Side-chain swaps in a minibinder against an addiction module antidote protein

The target is the addiction module antidote protein from Xanthomonadaceae.

Target sequence: MANLQTFDISAHLQDLETVAAYLDACLEEGGQELFLAGLGHVMKSHGMSDIVARAGLGSRSSAYRAFSSSGNPELASVGSVLDSLDLRLSVVPKEHSEVA

Starting binder: NEDDEDAEPFDYSVIDLLFEALRAGDDAALLGREAIAKGRKSVDRSFAKSDPALARALRKYFRKLAEATTPEEKRKQIVKILVHLQMYQEAQQ

Predicted structure:
């Protein structure tokens, strides 16, 4: 049974609210690792070369490595990428009530 | 069918329906109901024994999707379902 391993949620997203919900879900469900991978997928879908230029990231190859599950980009780099996508970080309280 | 190798494959038509519901927004009310019905069945058939933690997460998000009354909440739940399925597929590589 062929598993498309390769379905890429970010390739199907139509609007900024859904991109934001996707990245937020990545962070909530899989932490930094999944968030960086998800952001990398969004960058590819919007055009990696264009994002690298707008965010000032140096090169495509370093961006691919930094924005992967094993990457550790500087917070400023994450901020610059999100800004180039017309997004920003926001800090919200964790949801703990479902246990209690 | 008692082990992971005998679990039914997840019904990928559910994934297609979820993407269509995201794209169509409010126009996709019937697609959302179909996705929920198929998704709940497929979660149980594919994951209840083989990956109980995934099954619990997906059941929760399908329930919240069924309960959602705003486009924003529907989007949130659909995306969470898709993220978990993508994580599962990637872990099987």

The structures and outcomes described here are all computed predictions, with no experimental measurement behind them.

1. K60A+H84G is likely a wash. Binder H84, on helix 4, hydrogen-bonds to target E29, and glycine gives up that contact; position 60 has no lasting contact in either form. The bond appears dispensable here, perhaps because binder Y61 and K80 also engage E29. The parent sequence, which changes only when a trial improves on it, stays as it is.

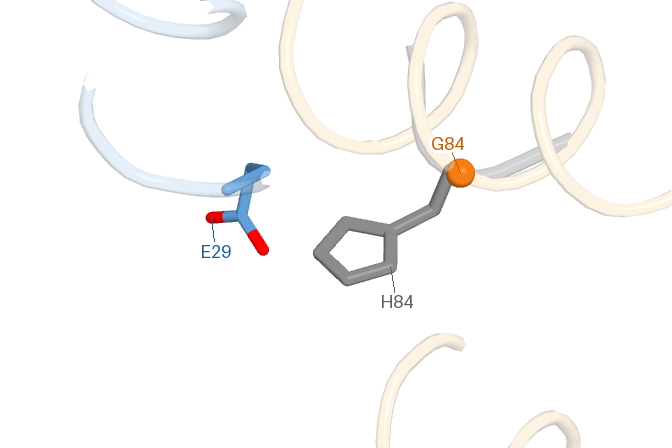
H84G beside target E29, with the old side chain gray, the new residue orange and the target blue. These views use one predicted model apiece and draw its polar contacts as dashes; some don't hold up in repeat predictions, and the text doesn't count them.

2. Introducing R23K+K80A is predicted to lower binding. Alanine removes the salt bridges from binder K80 to target E28 and E29, while position 23 moves from target Q14 to T18. The binder shifts, and its Y61 loses a hydrogen bond to target E29. Lost charge pairing is a plausible cause, although the swaps are not tested separately.

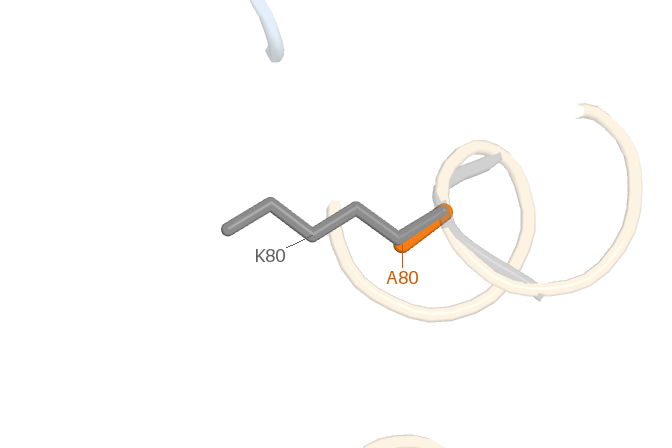
K80A, with the old binder overlaid on the new pose and no target residue near enough to draw.

3. For I15W+L85M, we would expect binding on par with that of the parent sequence. Both new side chains lie against target F7, as the old ones do, suggesting that this ring accepts varied hydrophobic partners. Binder F19 lets go of target I9, and binder Q86 of target F7, at no evident net cost.

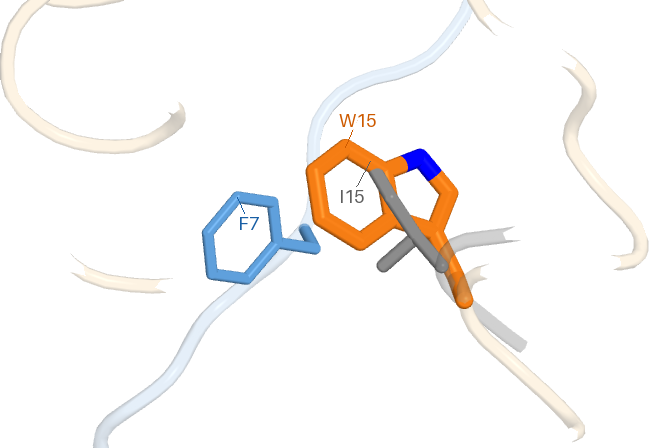
I15W with target F7.

4. The K60T+H84D mutant should, by prediction, bind much as the parent sequence does. Position 60 stays out of contact. Aspartate loses the hydrogen bond to target E29, whose charge it shares, and the binder adopts a different pose. The contacts do not explain why this costs nothing.

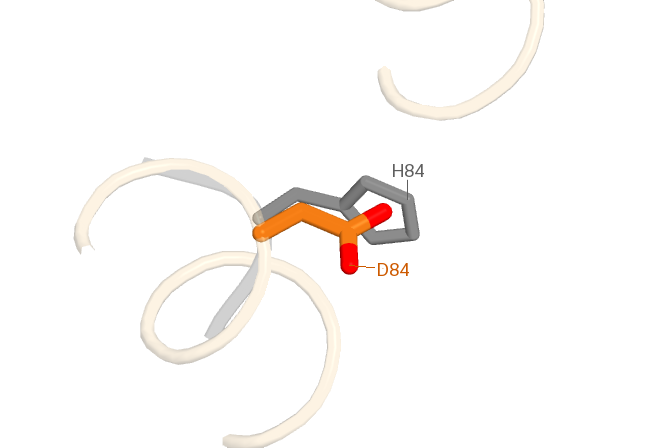
H84D, with the old binder overlaid on the new pose and no target residue in range.

5. For modelled binding, V79L+L82R is inconsequential. The longer leucine reaches target A21 as well as Y22, and arginine hydrogen-bonds to the backbone of target F7 while still touching I9. As the binder shifts, however, its I15 and F19 leave target F7, so gains and losses may cancel.

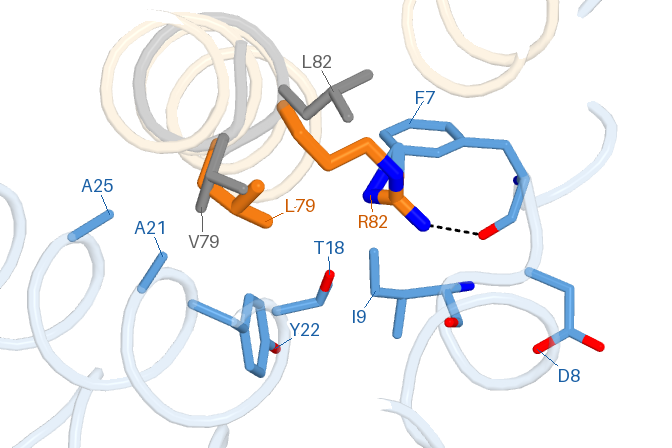
V79L+L82R among target residues including F7, I9, A21 and Y22.

6. Y12R+P71V is likely an improvement. On binder helix 1, Y12 has no persistent target contact, whereas R12 hydrogen-bonds to the backbone of target T6. A long, flexible donor suits the exposed backbone of a loop. Position 71 makes no contact before or after, which points to arginine without proving its role. Both swaps enter the parent sequence.

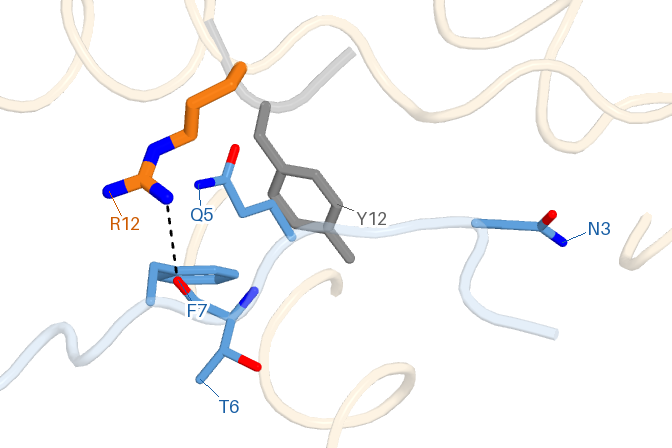
Y12R with target N3, Q5, T6 and F7.

7. Introducing V71S+H84N is predicted to lower binding sharply. In the parent sequence, H84 bonds to target E29 and V71 lies outside the interface. The variant cannot be placed reliably on the target, so its contacts offer no explanation.

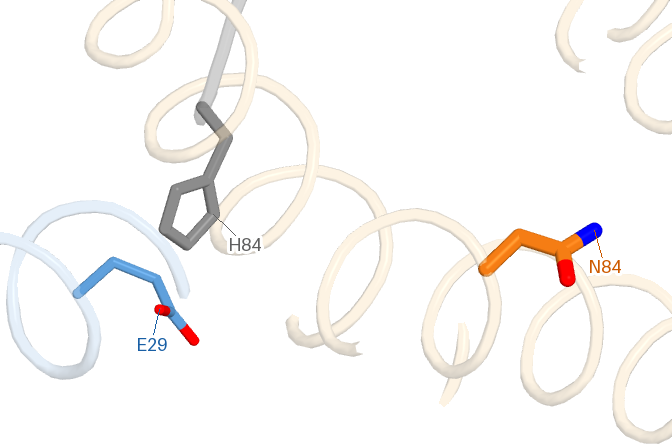
H84N near target E29, with the variant overlaid on the earlier pose.

8. For F47V+K76H, we would expect weaker binding than that of the parent sequence. Binder K76 forms a salt bridge with target E95, whereas the shorter, mostly neutral histidine only grazes target E28, and the pose shifts. The lost charge may matter, though shrinking binder F47, which has no steady contact here, could also disturb the fold.

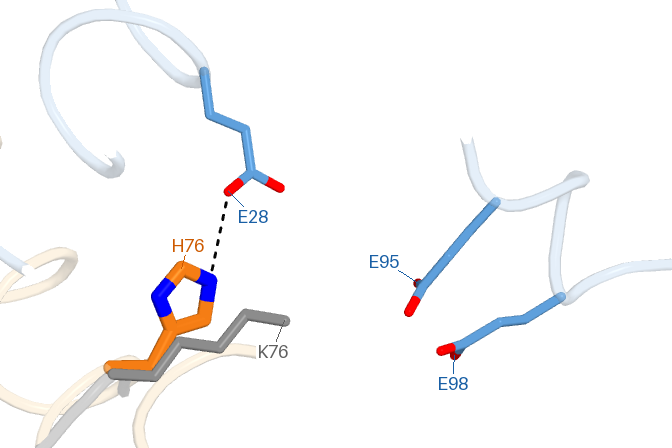
K76H with target E28, E95 and E98.

9. The R12Y+H84N mutant is expected to bind far less avidly than the parent sequence. Hydrogen bonds to the target's T6 backbone and to E29 both disappear, and the binder settles differently, with its Y12 against target F7 and D8. Ring packing apparently cannot make up for the combined change.

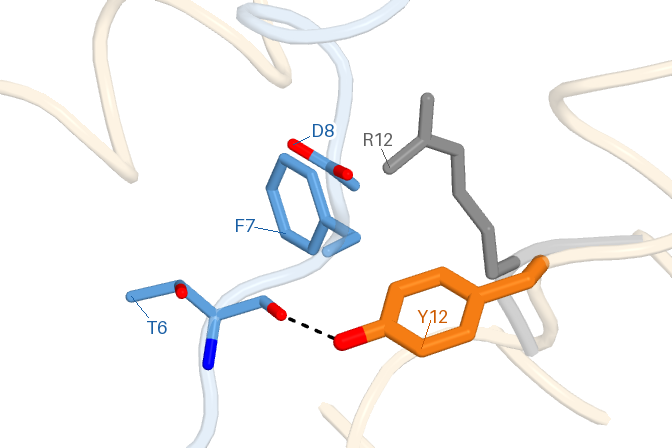
R12Y with target T6, F7 and D8, the old binder overlaid on the new pose.

10. For predicted binding, F47L+H84N is very harmful. Neither new residue holds a target contact, and in the shifted pose target E29 loses its hydrogen bonds to both binder positions 61 and 84. H84N is common to three large setbacks and is therefore suspect. Yet glycine and aspartate are tolerated there in the starting binder, so the missing histidine bond is not a sufficient explanation.

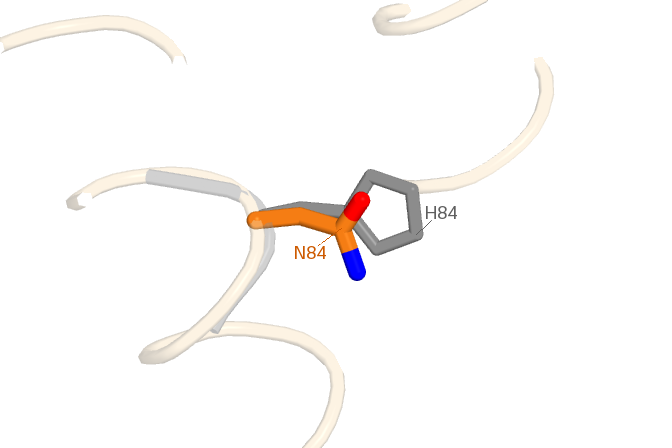
H84N, with the old binder overlaid on the new pose and no target residue close enough to show.

11. F19I+K60G is likely a setback. The ring of binder F19 spans target F7, I9 and H12, while the smaller isoleucine reaches only H12. A new hydrogen bond from binder Q86 to the target I9 backbone does not compensate. Reduced hydrophobic coverage may be responsible, although glycine at the noncontacting position 60 could also loosen helix 3.

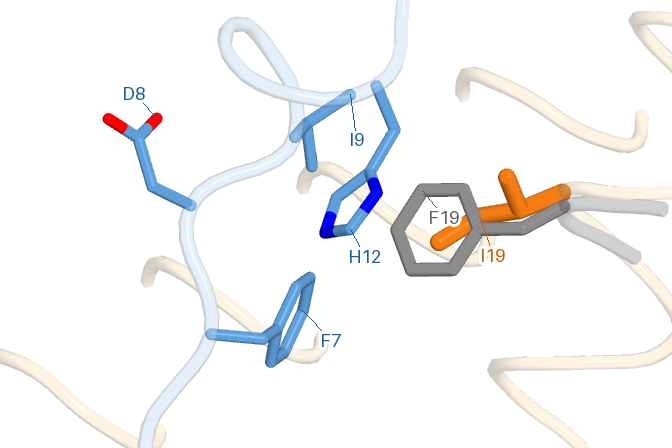
F19I with target F7, D8, I9 and H12.

12. Introducing L22Y+K76D is predicted to lower binding. Tyrosine keeps leucine's contact with target T18 and adds a hydrogen bond, but aspartate forfeits the salt bridge to target E95, and binder R75 leaves target E17 and A21. Together with trial 8, this suggests that position 76 is best kept positive.

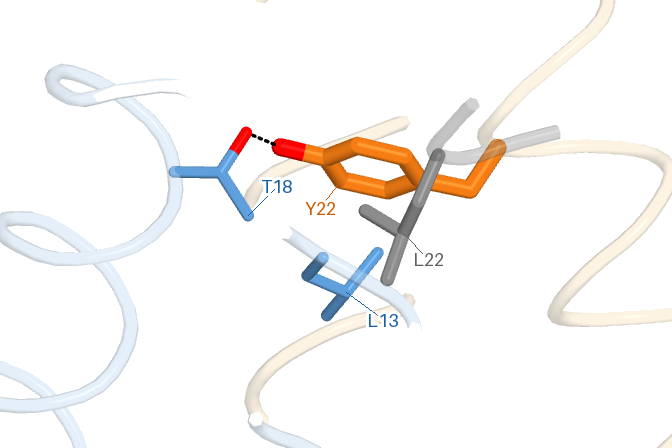
L22Y with target L13 and T18.

13. For A7K+Y88Q, we would expect binding to fall below that of the parent sequence. Binder Y88 rests against target L4, a contact that glutamine fails to keep, and the pose shifts. Binder position 7, in a loop, makes no contact either way, so the lost aromatic surface is the likelier cause.

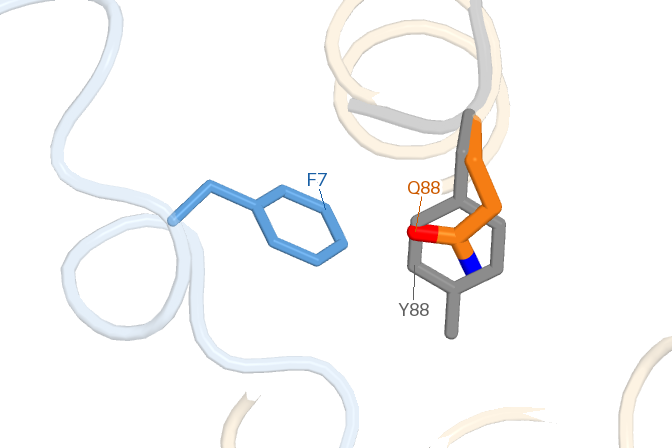
Y88Q with target F7, the old binder overlaid on the new pose.

14. The D4V+Q89M mutant is expected to bind just as the parent sequence does. Methionine keeps glutamine's packing against target T6 and F7 and trades a hydrogen bond to the F7 backbone for contact with L4, seemingly an even exchange. Binder position 4 loses only a glancing touch on target M1.

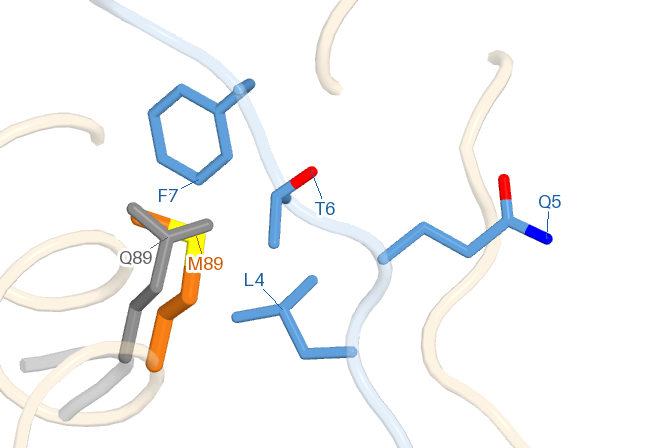
Q89M with target L4, Q5, T6 and F7.

15. For computed binding, D26G+Q86H is beneficial. Binder Q86 touches only target I9, whereas H86 lies against F7, I9 and H41, probably because a flat ring fills that space better. Binder S46, F47 and S50 also gain contacts with target N3. Position 26 sits in a loop without target contact, though glycine could help indirectly. Both swaps join the parent sequence.

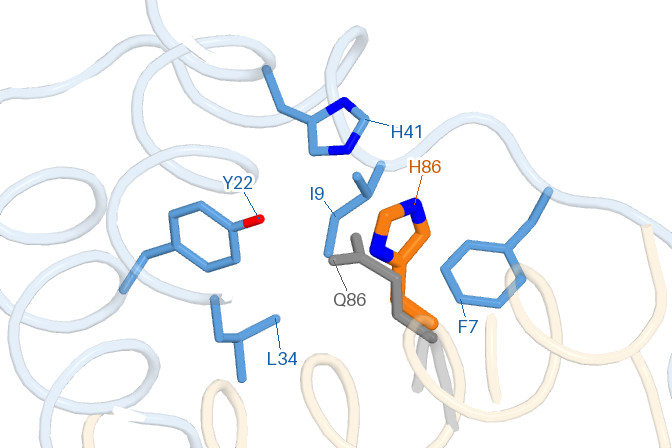
Q86H with target F7, I9, Y22, L34 and H41.

16. R12Y+M87K is likely a setback. Tyrosine still touches target F7 but loses arginine's bond to the T6 backbone, and lysine replaces methionine against target L34, bringing charge to a nonpolar contact. The binder shifts, its F10 releasing target N3 and L4, and its F19 releasing F7.

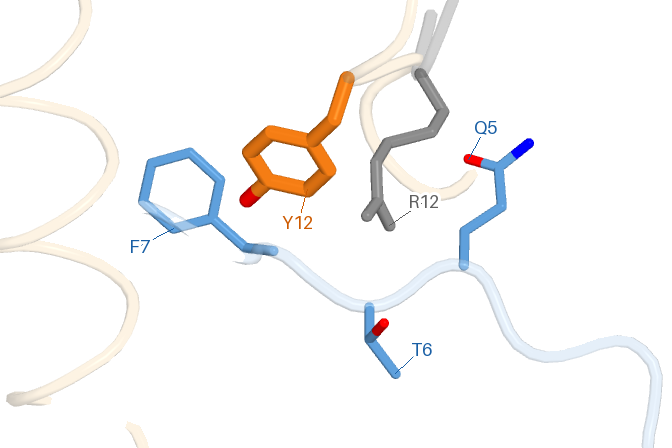
R12Y with target Q5, T6 and F7.

17. Introducing R12Y+Q77H is predicted to lower binding. Binder position 77 has no steady contact before or after, yet the bond to target T6 and the same binder F10 and F19 contacts are lost as in trial 16. This recurrence with a different partner swap implicates the removal of R12.

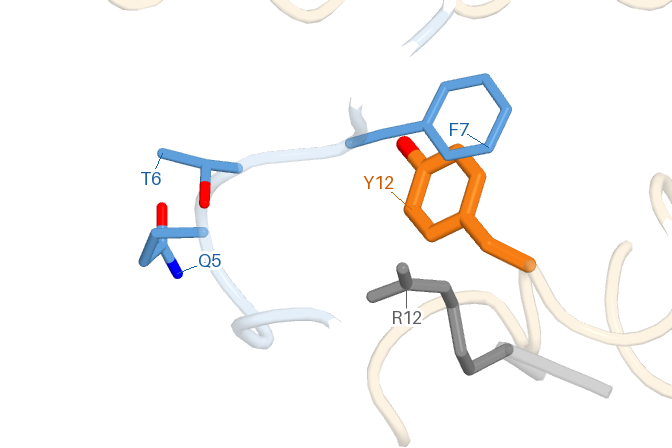
R12Y beside target Q5, T6 and F7.

18. For F19Q+L22Y, we would expect binding far weaker than that of the parent sequence. Binder F19 covers target F7, I9 and H12, and binder L22 meets T18; with both replaced, no dependable pose emerges. Since L22Y still permits a pose in trial 12, polar glutamine at a hydrophobic site is the stronger suspect.

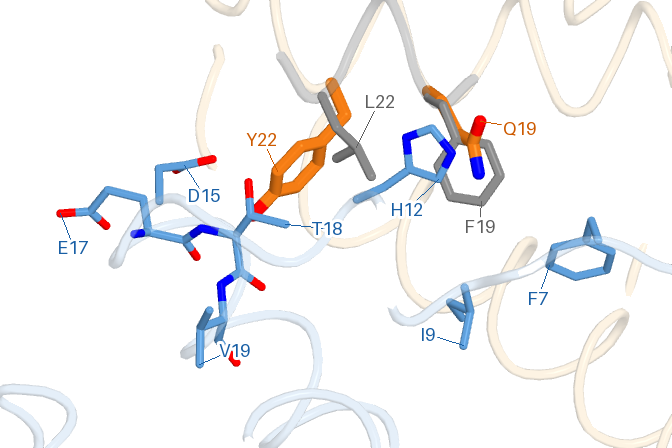
F19Q+L22Y overlaid on the earlier pose, with target residues including F7, I9, H12 and T18.

The best design comes from trial 15, carries Y12R+D26G+P71V+Q86H, and is predicted to bind far better than the starting binder, with a confidently modelled interface.

Final binder: NEDDEDAEPFDRSVIDLLFEALRAGGDAALLGREAIAKGRKSVDRSFAKSDPALARALRKYFRKLAEATTVEEKRKQIVKILVHLHMYQEAQQ

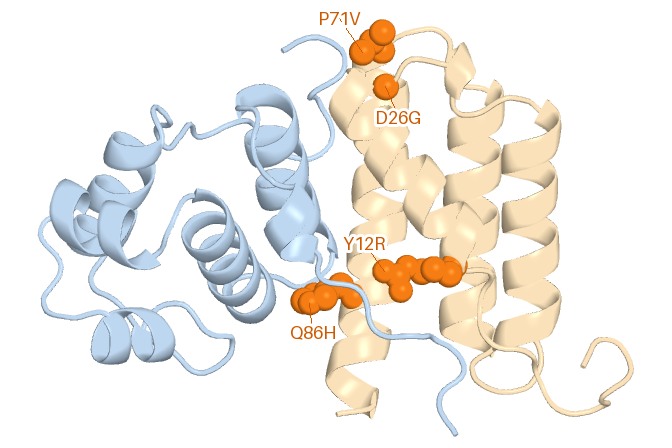
The final complex, with the target pale blue, the binder pale orange and side chains that differ from the start as orange spheres.

The predictions favor a binder that surrounds the target's N-terminal segment with rings and hydrogen bonds. Binder F19 and H86 cover target F7 and I9, binder Y88 meets L4, and binder F10, R12 and Q89 bond to the loop's backbone. Along the target's helices, the favored design keeps nonpolar side chains at binder positions 22, 79, 83 and 87. It answers the acidic target residues E28, E29 and E95 with lysines at 80 and 76, although the K76 bridge is not among the final contacts, and with hydrogen bonds from Y61 and H84. Binder positions 15, 79, 85 and 89 appear to tolerate hydrophobic replacements.

The predictions disfavor tyrosine at binder position 12, smaller or polar residues at 19 and 88, loss of positive charge at 76 or 80, lysine at 87 and especially asparagine at 84. Because every swap is tested with a partner, each of these preferences remains an inference.